Researcher: The target is phosphoribosylpyrophosphate synthetase, with this sequence: MNNNSKHEINKIEYYKNKGYTASYHLINNKLIDVDTKKEYTVKDVTIDEEYRYEGYSNPADLSILYILTMHDGTKGTILAAYGPSANIELTSFLNKCSSKKNT

The starting minibinder is: ESILVRTLRWLRSVLKRMEKAPLDEENYEFYVRRYERILGRIEEFKELYRYFSPEERREFRELLREFRRLERRLFGQ

Folding the sequences together gives this model.
């Protein structure tokens, strides 16, 4: 049985092994590193990759995994799950960030 | 292309696959729930529409057309 929800977990672990160990929350239009509490604005963030996931058995499995490099060289990920209400602030923030896929 | 354009195209492709999928009593609720999640996203995109680029607006209108097709399939007979 193929379970798409496990693909994002595997991808997160793959990137952790490549040094993408930070995780972030969006608070007051800034990405906040959950461990260091360091703050990043739109100009500080580069999106290296993005991956889209669709679950087979759970409608909540529509999600996007973003792989990020910050201006100070730190690296991390953020998983944007599409729940009953989407997080429009995170989408607006990320839409303004630089992306390696566009170079 | 912006993240928003890629997201809009992705959601449209999800809707197209849902429209083509066979419906039965076992999977109908799954499709209704996914419809509801995409509707919520559409409502939030409407709040941003005045700030969209021309390409983003075109992609959003294409998404809405596909969404209405799915809506008719699920609820319109």
């Amino acid at each position: 049985m193929n379970n798409n929800s496990k693909h994002e977990i595997n991808k997160i672990e793959y990137y952790k092994n490549k040094g993408y160990t930070a995780s972030y929350h969006l608070i007051n239009n800034k990405l906040i590193d959950v461990d260091t509490k360091k703050e990043y604005t739109v100009k500080d963030v580069t999106i290296d990759e993005e991956y889209r996931y669709e679950g087979y058995s759970n409608p909540a499995d529509l999600s996007i995994l973003y792989i990020l490099t910050m201006h100070d060289g730190t690296k991390g990920t953020i998983l944007a799950a599409y729940g009953p209400s989407a997080n429009i602030e995170l989408t607006s923030f990320l839409n303004k960030c630089s992306s390696k896929k566009n170079t | 292309e912006s993240i928003l354009v890629r997201t809009l195209r992705w959601l449209r492709s999800v809707l197209k696959r849902m429209e083509k999928a066979p419906l039965d009593e076992e999977n109908y609720e799954f499709y209704v729930r996914r419809y509801e999640r995409i509707l919520g996203r559409i409502e939030e995109f409407k709040e941003l529409y005045r700030y969209f680029s021309p390409e983003e607006r075109r992609e959003f209108r294409e998404l809405l057309r596909e969404f209405r097709r799915l809506e008719r399939r699920l609820f319109g007979q």

Modeller: All the structures and binding effects we discuss are computed predictions, not measurements.

Researcher: The first variant puts F30Y and R34Y into the binder. Should I worry about binding?

Modeller: Yes, it is predicted to worsen sharply. Both positions lie on helix 2. F30 rests against the target's loop from Y56 to P59, while R34 hydrogen-bonds to the backbone of target G55 and touches P59 and L62. The variant has no reliable bound arrangement, and I can't separate the effects of the two tyrosines. The starting design remains the current lead.

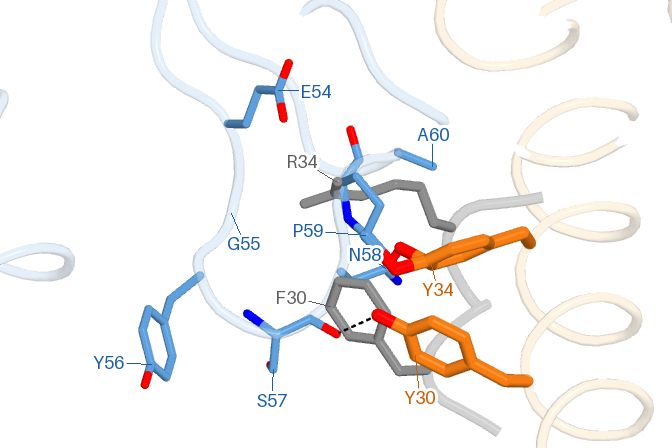
Binder mutations R34Y and F30Y beside target E54 to A60, with old side chains gray, new ones orange and target residues blue. Dashes in these pictures mark polar contacts in a single prediction; some don't hold up in repeat predictions, and the text doesn't count them.

Researcher: Is complex formation favoured or disfavoured by R34E alone?

Modeller: Strongly disfavoured, in the prediction, and the binder can't be placed with confidence. Glutamate's side chain cannot donate arginine's hydrogen bond to target G55, and it brings negative charge near target E54. Either could contribute.

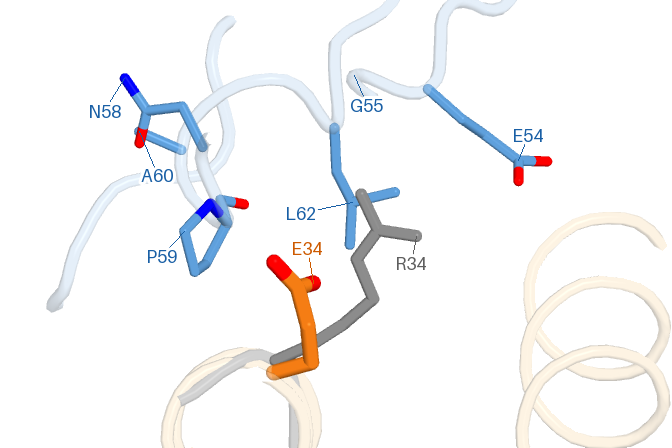
R34E laid onto the earlier design's pose, near target E54, G55, P59 and L62.

Researcher: How would binding shift if the binder took on R34V?

Modeller: It would likely weaken greatly, again with no dependable complex predicted. Valine is uncharged, so repulsion can't be the whole story here. I infer that arginine's reach and hydrogen bonding to the target loop matter.

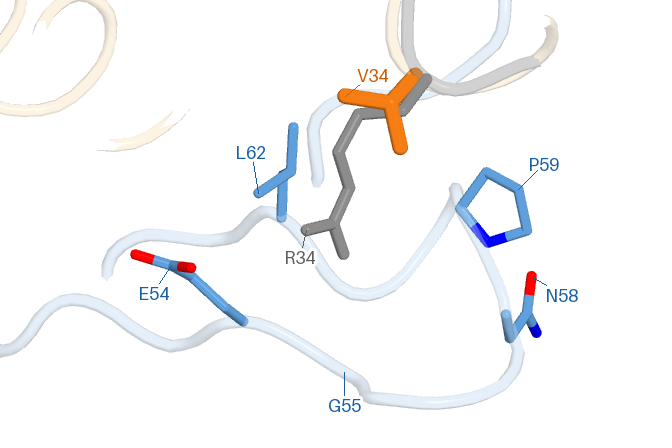
R34V laid onto the earlier design's pose, near target G55, N58, P59 and L62.

Researcher: If a variant with R6G, W10Y, R17N and R41T were built, would it beat the current lead?

Modeller: Probably not; it is predicted to fall far short. On the lead's helix 1, R6 and R17 form salt bridges with target E50 and E54, and W10 lies against target R52, L62, I64 and Y82. On helix 2, R41 meets target Y82 and A86. Every replacement is smaller and no clear binding mode emerges, but I can't single out a cause.

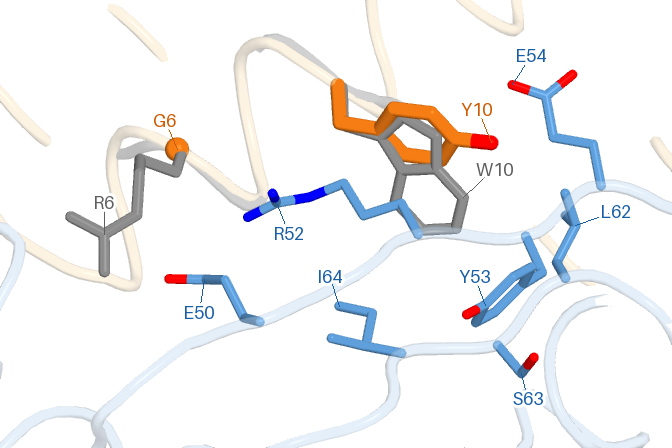
W10Y and R6G laid onto the earlier design's pose, near target E50, R52, L62 and I64.

Researcher: Does L4M with R6E compromise binding relative to the current lead?

Modeller: Yes, severely, by the prediction, and the docking becomes uncertain. In the lead, L4 on helix 1 bonds to target N95 through its backbone, which methionine could also do. R6E looks more suspect, since it turns a salt bridge with target E50 into a meeting of like charges, though this variant doesn't isolate it.

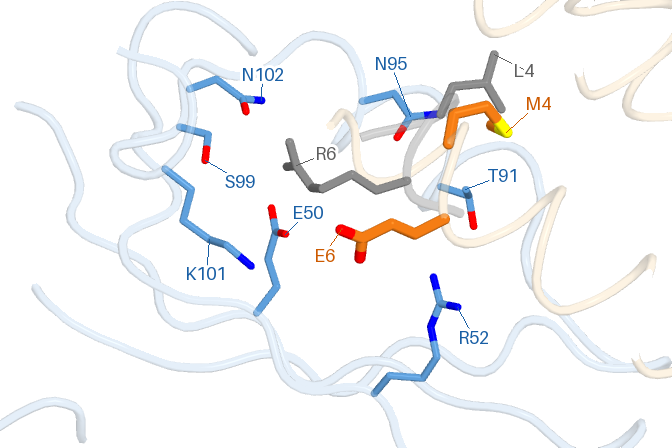
R6E and L4M with target E50, R52, N95 and N102.

Researcher: L4F: good idea or bad idea for binding?

Modeller: Neither, really; predicted binding holds about steady. In place of leucine's backbone hydrogen bond to target N95, phenylalanine lies against T91, S92 and N95 on the target's helix. Binder I3 loses contact with target I47 and Y66, which may cancel the gain. The lead keeps L4.

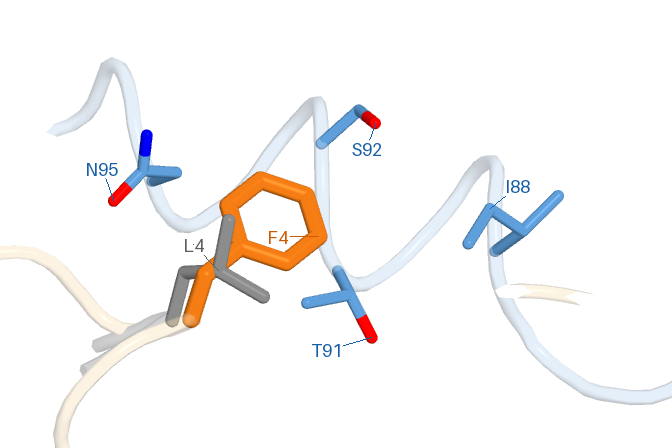
L4F with target I88, T91, S92 and N95.

Researcher: Should I worry that R41M might hurt binding?

Modeller: No, it is predicted to enhance it. Methionine keeps the contact with target Y82 and drops the one with A86. Binder R37 gains a hydrogen bond to the backbone of target A60, while binder F30 loses target S57. A flexible, uncharged side chain may suit the tyrosine ring better, as it costs less to remove from water. This becomes the current lead.

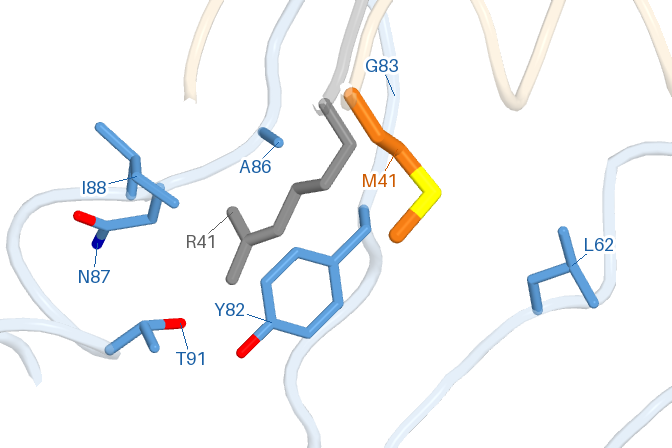
R41M with target L62, Y82, A86 and I88.

Researcher: Does W10Y by itself favour or disfavour the complex?

Modeller: It is computed to disfavour it heavily, leaving no trustworthy placement. Tryptophan spans target R52, L62 and I64 on the strands. Tyrosine is aromatic too, but its single ring probably can't cover that patch.

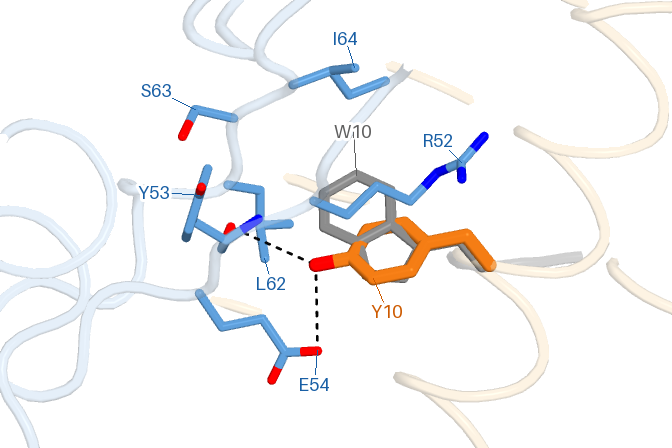
W10Y with target R52, E54, L62 and I64.

Researcher: How would binding shift with I3V and R33L together?

Modeller: It is expected to strengthen. On helix 1, V3 gives up target I47 but keeps Y66, L94 and the backbone hydrogen bond to N95. On helix 2, L33 touches target P59 as arginine did, a reasonable nonpolar match for proline. Binder R37 gains a bond to the backbone of target G83, and binder M41 and E44 gain contact with target A86, though binder T7 loses a bond to target R52. The credit can't be divided, and both mutations join the current lead.

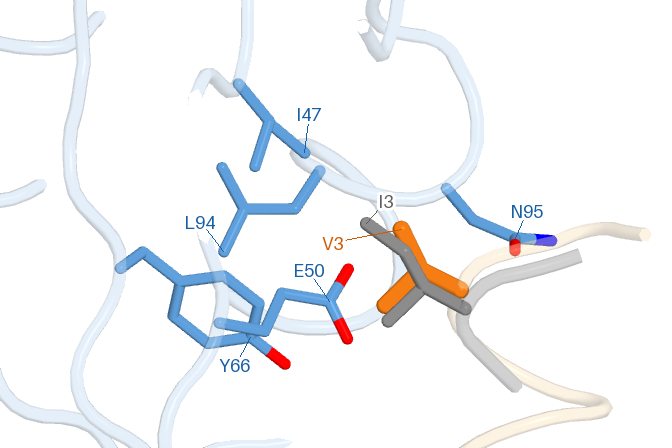
I3V with target I47, Y66, L94 and N95.

Researcher: Would an E56R variant beat that lead?

Modeller: Probably not; its modelled binding is weaker. E56, on helix 3, hydrogen-bonds to target N95, whereas arginine finds no lasting partner. Other contacts come and go, with binder V3, V14 and F30 losing target L94, E54 and Y56 respectively. The glutamate may help hold the binder in register, and it stays.

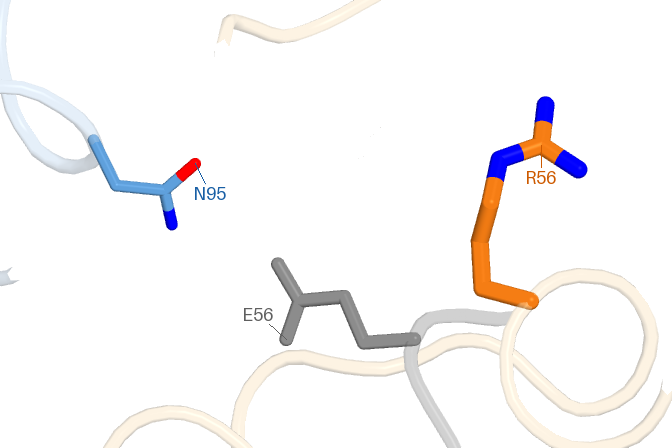
E56R with target N95.

Researcher: Does R34T compromise binding?

Modeller: Yes, predicted binding drops. In the current lead, R34 bonds to the backbones of target G55 and P59 and lies along P59 and L62. Threonine reaches only target A60. Binder F30 and L33 lose target Y56 and P59, and a new salt bridge from binder R37 to target D61 apparently can't compensate. Like glutamate and valine, threonine seems unable to reproduce arginine's hold on the loop.

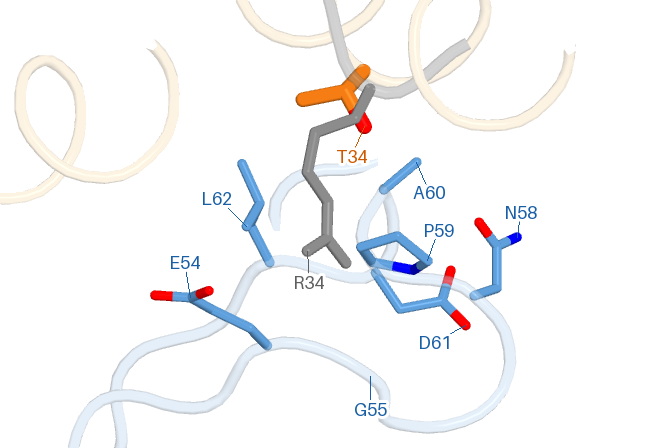
R34T with target G55, P59, A60, D61 and L62.

Researcher: R6K, T7Y, F30Y and L48D together: good idea or bad?

Modeller: Bad for predicted binding, which falls steeply, with no settled complex. In the lead, T7 on helix 1 only grazes target R52, I64 and Y66, and L48 on helix 2 meets target I88. Tyrosine might crowd the first site, and aspartate would put charge against a nonpolar side chain. R6K and F30Y could also disturb contacts with target E50 and the loop, so the cause stays open.

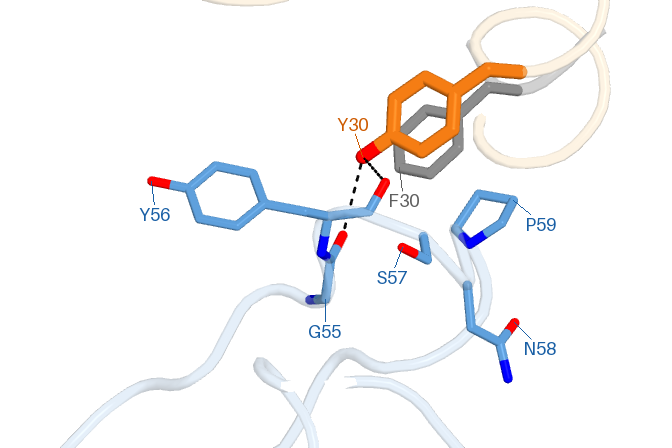
F30Y with target G55 to P59.

Researcher: Should I be concerned about combining V3S, R6K, T7F and F45L?

Modeller: Yes, binding is predicted to be far worse, and the new contacts can't be read reliably. Serine removes nonpolar surface that meets target Y66 and L94, and leucine replaces a helix 2 ring that touches target I88. This variant and the previous one share R6K and an aromatic at position 7, which is suggestive but isolates neither.

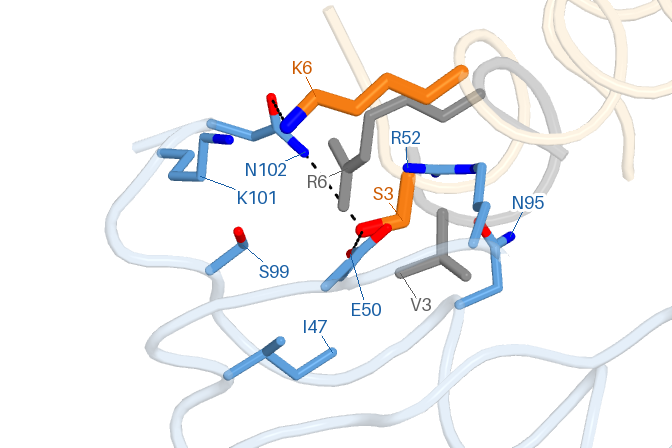
V3S and R6K with target I47, E50, R52 and N95.

Researcher: Is complex formation favoured or disfavoured by F45Y?

Modeller: Neither; the prediction is about the same. Phenylalanine sits against target I88, while tyrosine just brushes target Y82 and T91. The contacts don't explain why that costs so little. F45 is retained.

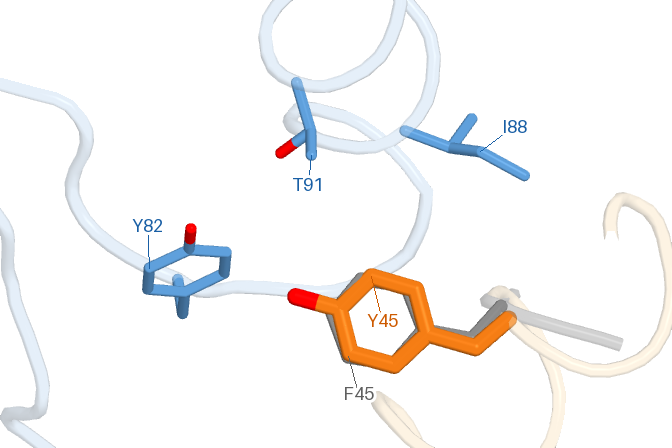
F45Y with target Y82, I88 and T91.

Researcher: How would binding respond to L4I, R17T, R37E and E56P?

Modeller: It is expected to weaken. T17 loses the salt bridge to target E54, and P56 loses the hydrogen bond to target N95. On helix 2, E37 touches target A60 and L62 but lacks arginine's bonds to the A60 and G83 backbones. I4 keeps its backbone bond to target N95 and adds packing there. The lost polar links plausibly explain the decline, though their shares are unknown. The lead is unchanged.

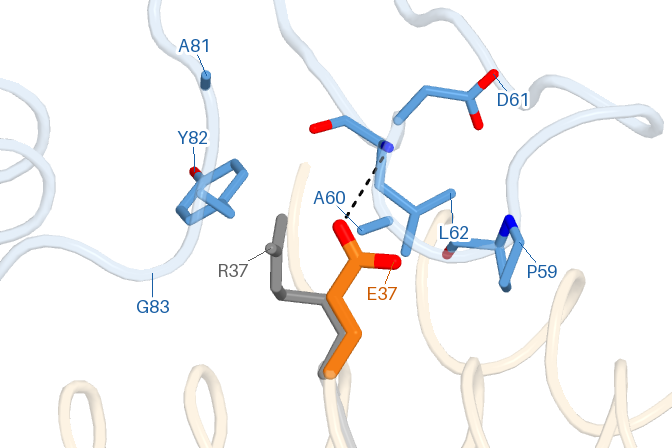
R37E with target A60, D61, L62, Y82 and G83.

Researcher: Assuming a variant with E1S, T7Q, E44Q and L48I were built, would it beat the current lead?

Modeller: Most likely, yes, according to the prediction. Where threonine made only glancing contact, Q7 fits against target I64 and T91 and hydrogen-bonds to Y66, Y82 and T91. Its longer side chain ends in an amide, well suited to those hydroxyl groups. At the binder's N-terminus, S1 turns a faint contact into a backbone-to-backbone bond with target T103. Q44 and I48 preserve helix 2's contacts with target I88, while binder M41 loses target A86. Q7 is a plausible contributor but isn't isolated, and all four mutations carry forward.

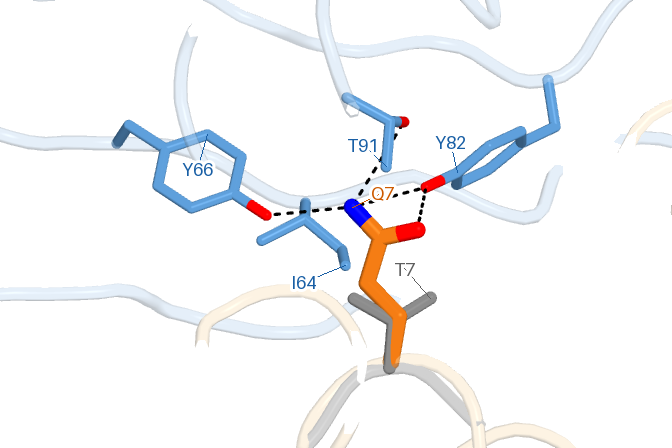
T7Q with target I64, Y66, Y82 and T91.

Researcher: Does L4I on its own compromise binding relative to this lead?

Modeller: No, it's a predicted improvement, and it joins the current lead. Isoleucine keeps the backbone bond to target N95 and also nestles against that residue, although binder V3 loses target Y66. Its branch close to the backbone may give a snug fit, where phenylalanine's bulk brought no net gain. This hints that the earlier decline with L4I came from the accompanying mutations.

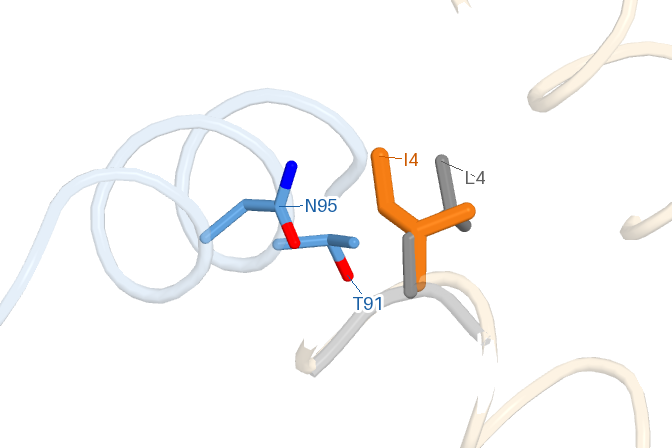
L4I with target T91 and N95.

Researcher: R61E: good or bad for binding?

Modeller: Neither; computed binding stays about level. Neither side chain at this helix 3 position makes lasting contact with the target, which probably explains why the charge can be reversed. The lead keeps R61.

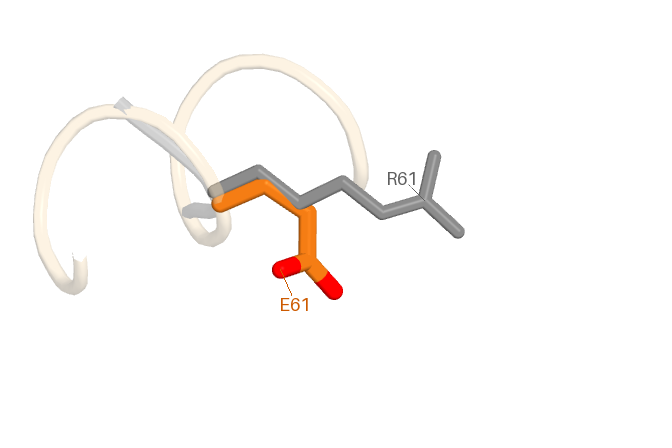
R61E, with no target residue close enough to be drawn.

Researcher: Is Q7P a reason to worry about binding?

Modeller: Yes, binding is predicted to worsen greatly, with no credible bound structure. Proline can't supply glutamine's hydrogen bonds to target Y66, Y82 and T91, and it may distort helix 1 as well. Q7 stays.

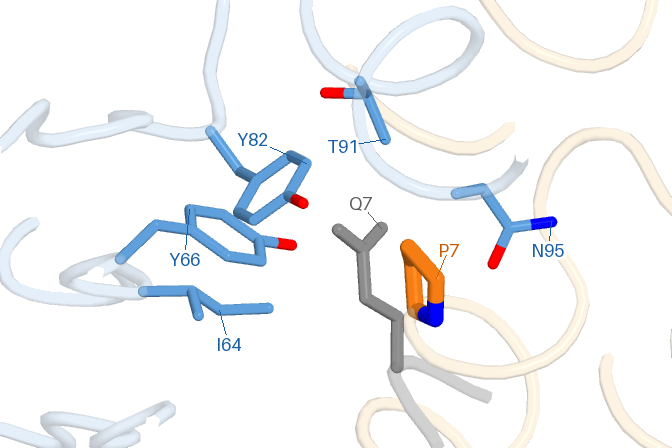
Q7P with target I64, Y66, Y82 and T91.

Researcher: Which design comes out best overall?

Modeller: The one carrying E1S, I3V, L4I, T7Q, R33L, R41M, E44Q and L48I. It is predicted to bind far better than the start, with a confidently modelled interface. Its sequence is: SSVIVRQLRWLRSVLKRMEKAPLDEENYEFYVLRYERILGMIEQFKEIYRYFSPEERREFRELLREFRRLERRLFGQ

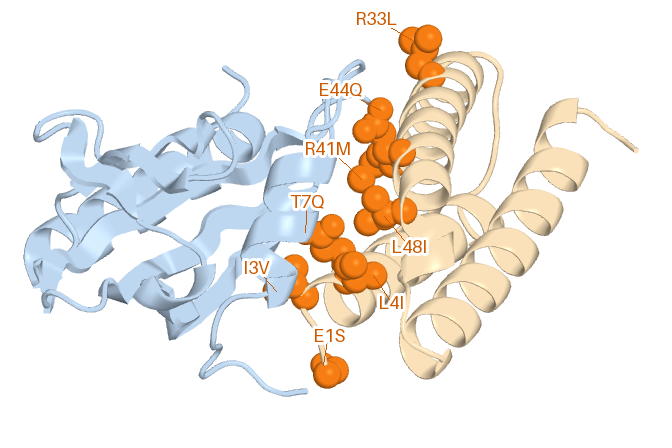
The final complex, with the target pale blue, the binder pale orange and side chains that differ from the start as orange spheres.

Researcher: So what does this target want from a binder?

Modeller: The predictions favour two helices carrying most of the interface. On helix 1, they favour tryptophan at 10 over target R52, L62 and I64, glutamine at 7 among target Y66, Y82 and T91, and branched nonpolar residues at 3 and 4 beside target N95. Binder R6 and R17 pair with target E50 and E54, though the evidence for keeping them comes only from combined mutations.

On helix 2, they favour arginine at 34, which in the final design bonds to the backbones of target G55, N58 and P59 and forms a salt bridge with E54. Binder R37 reaches the backbone of target Y82. Nonpolar side chains surround these links: binder F30 and L33 on target P59, I38 on target L62, M41 on target Y82, and F45 and I48 on target I88. Helix 3 adds a hydrogen bond from E56 to target N95.

The predictions argue against a short or acidic residue at binder position 34, a smaller ring at 10, proline at 7 and arginine at 56. More tentatively, they discourage aromatics at 7 and acidic residues at 6, 37 or 48.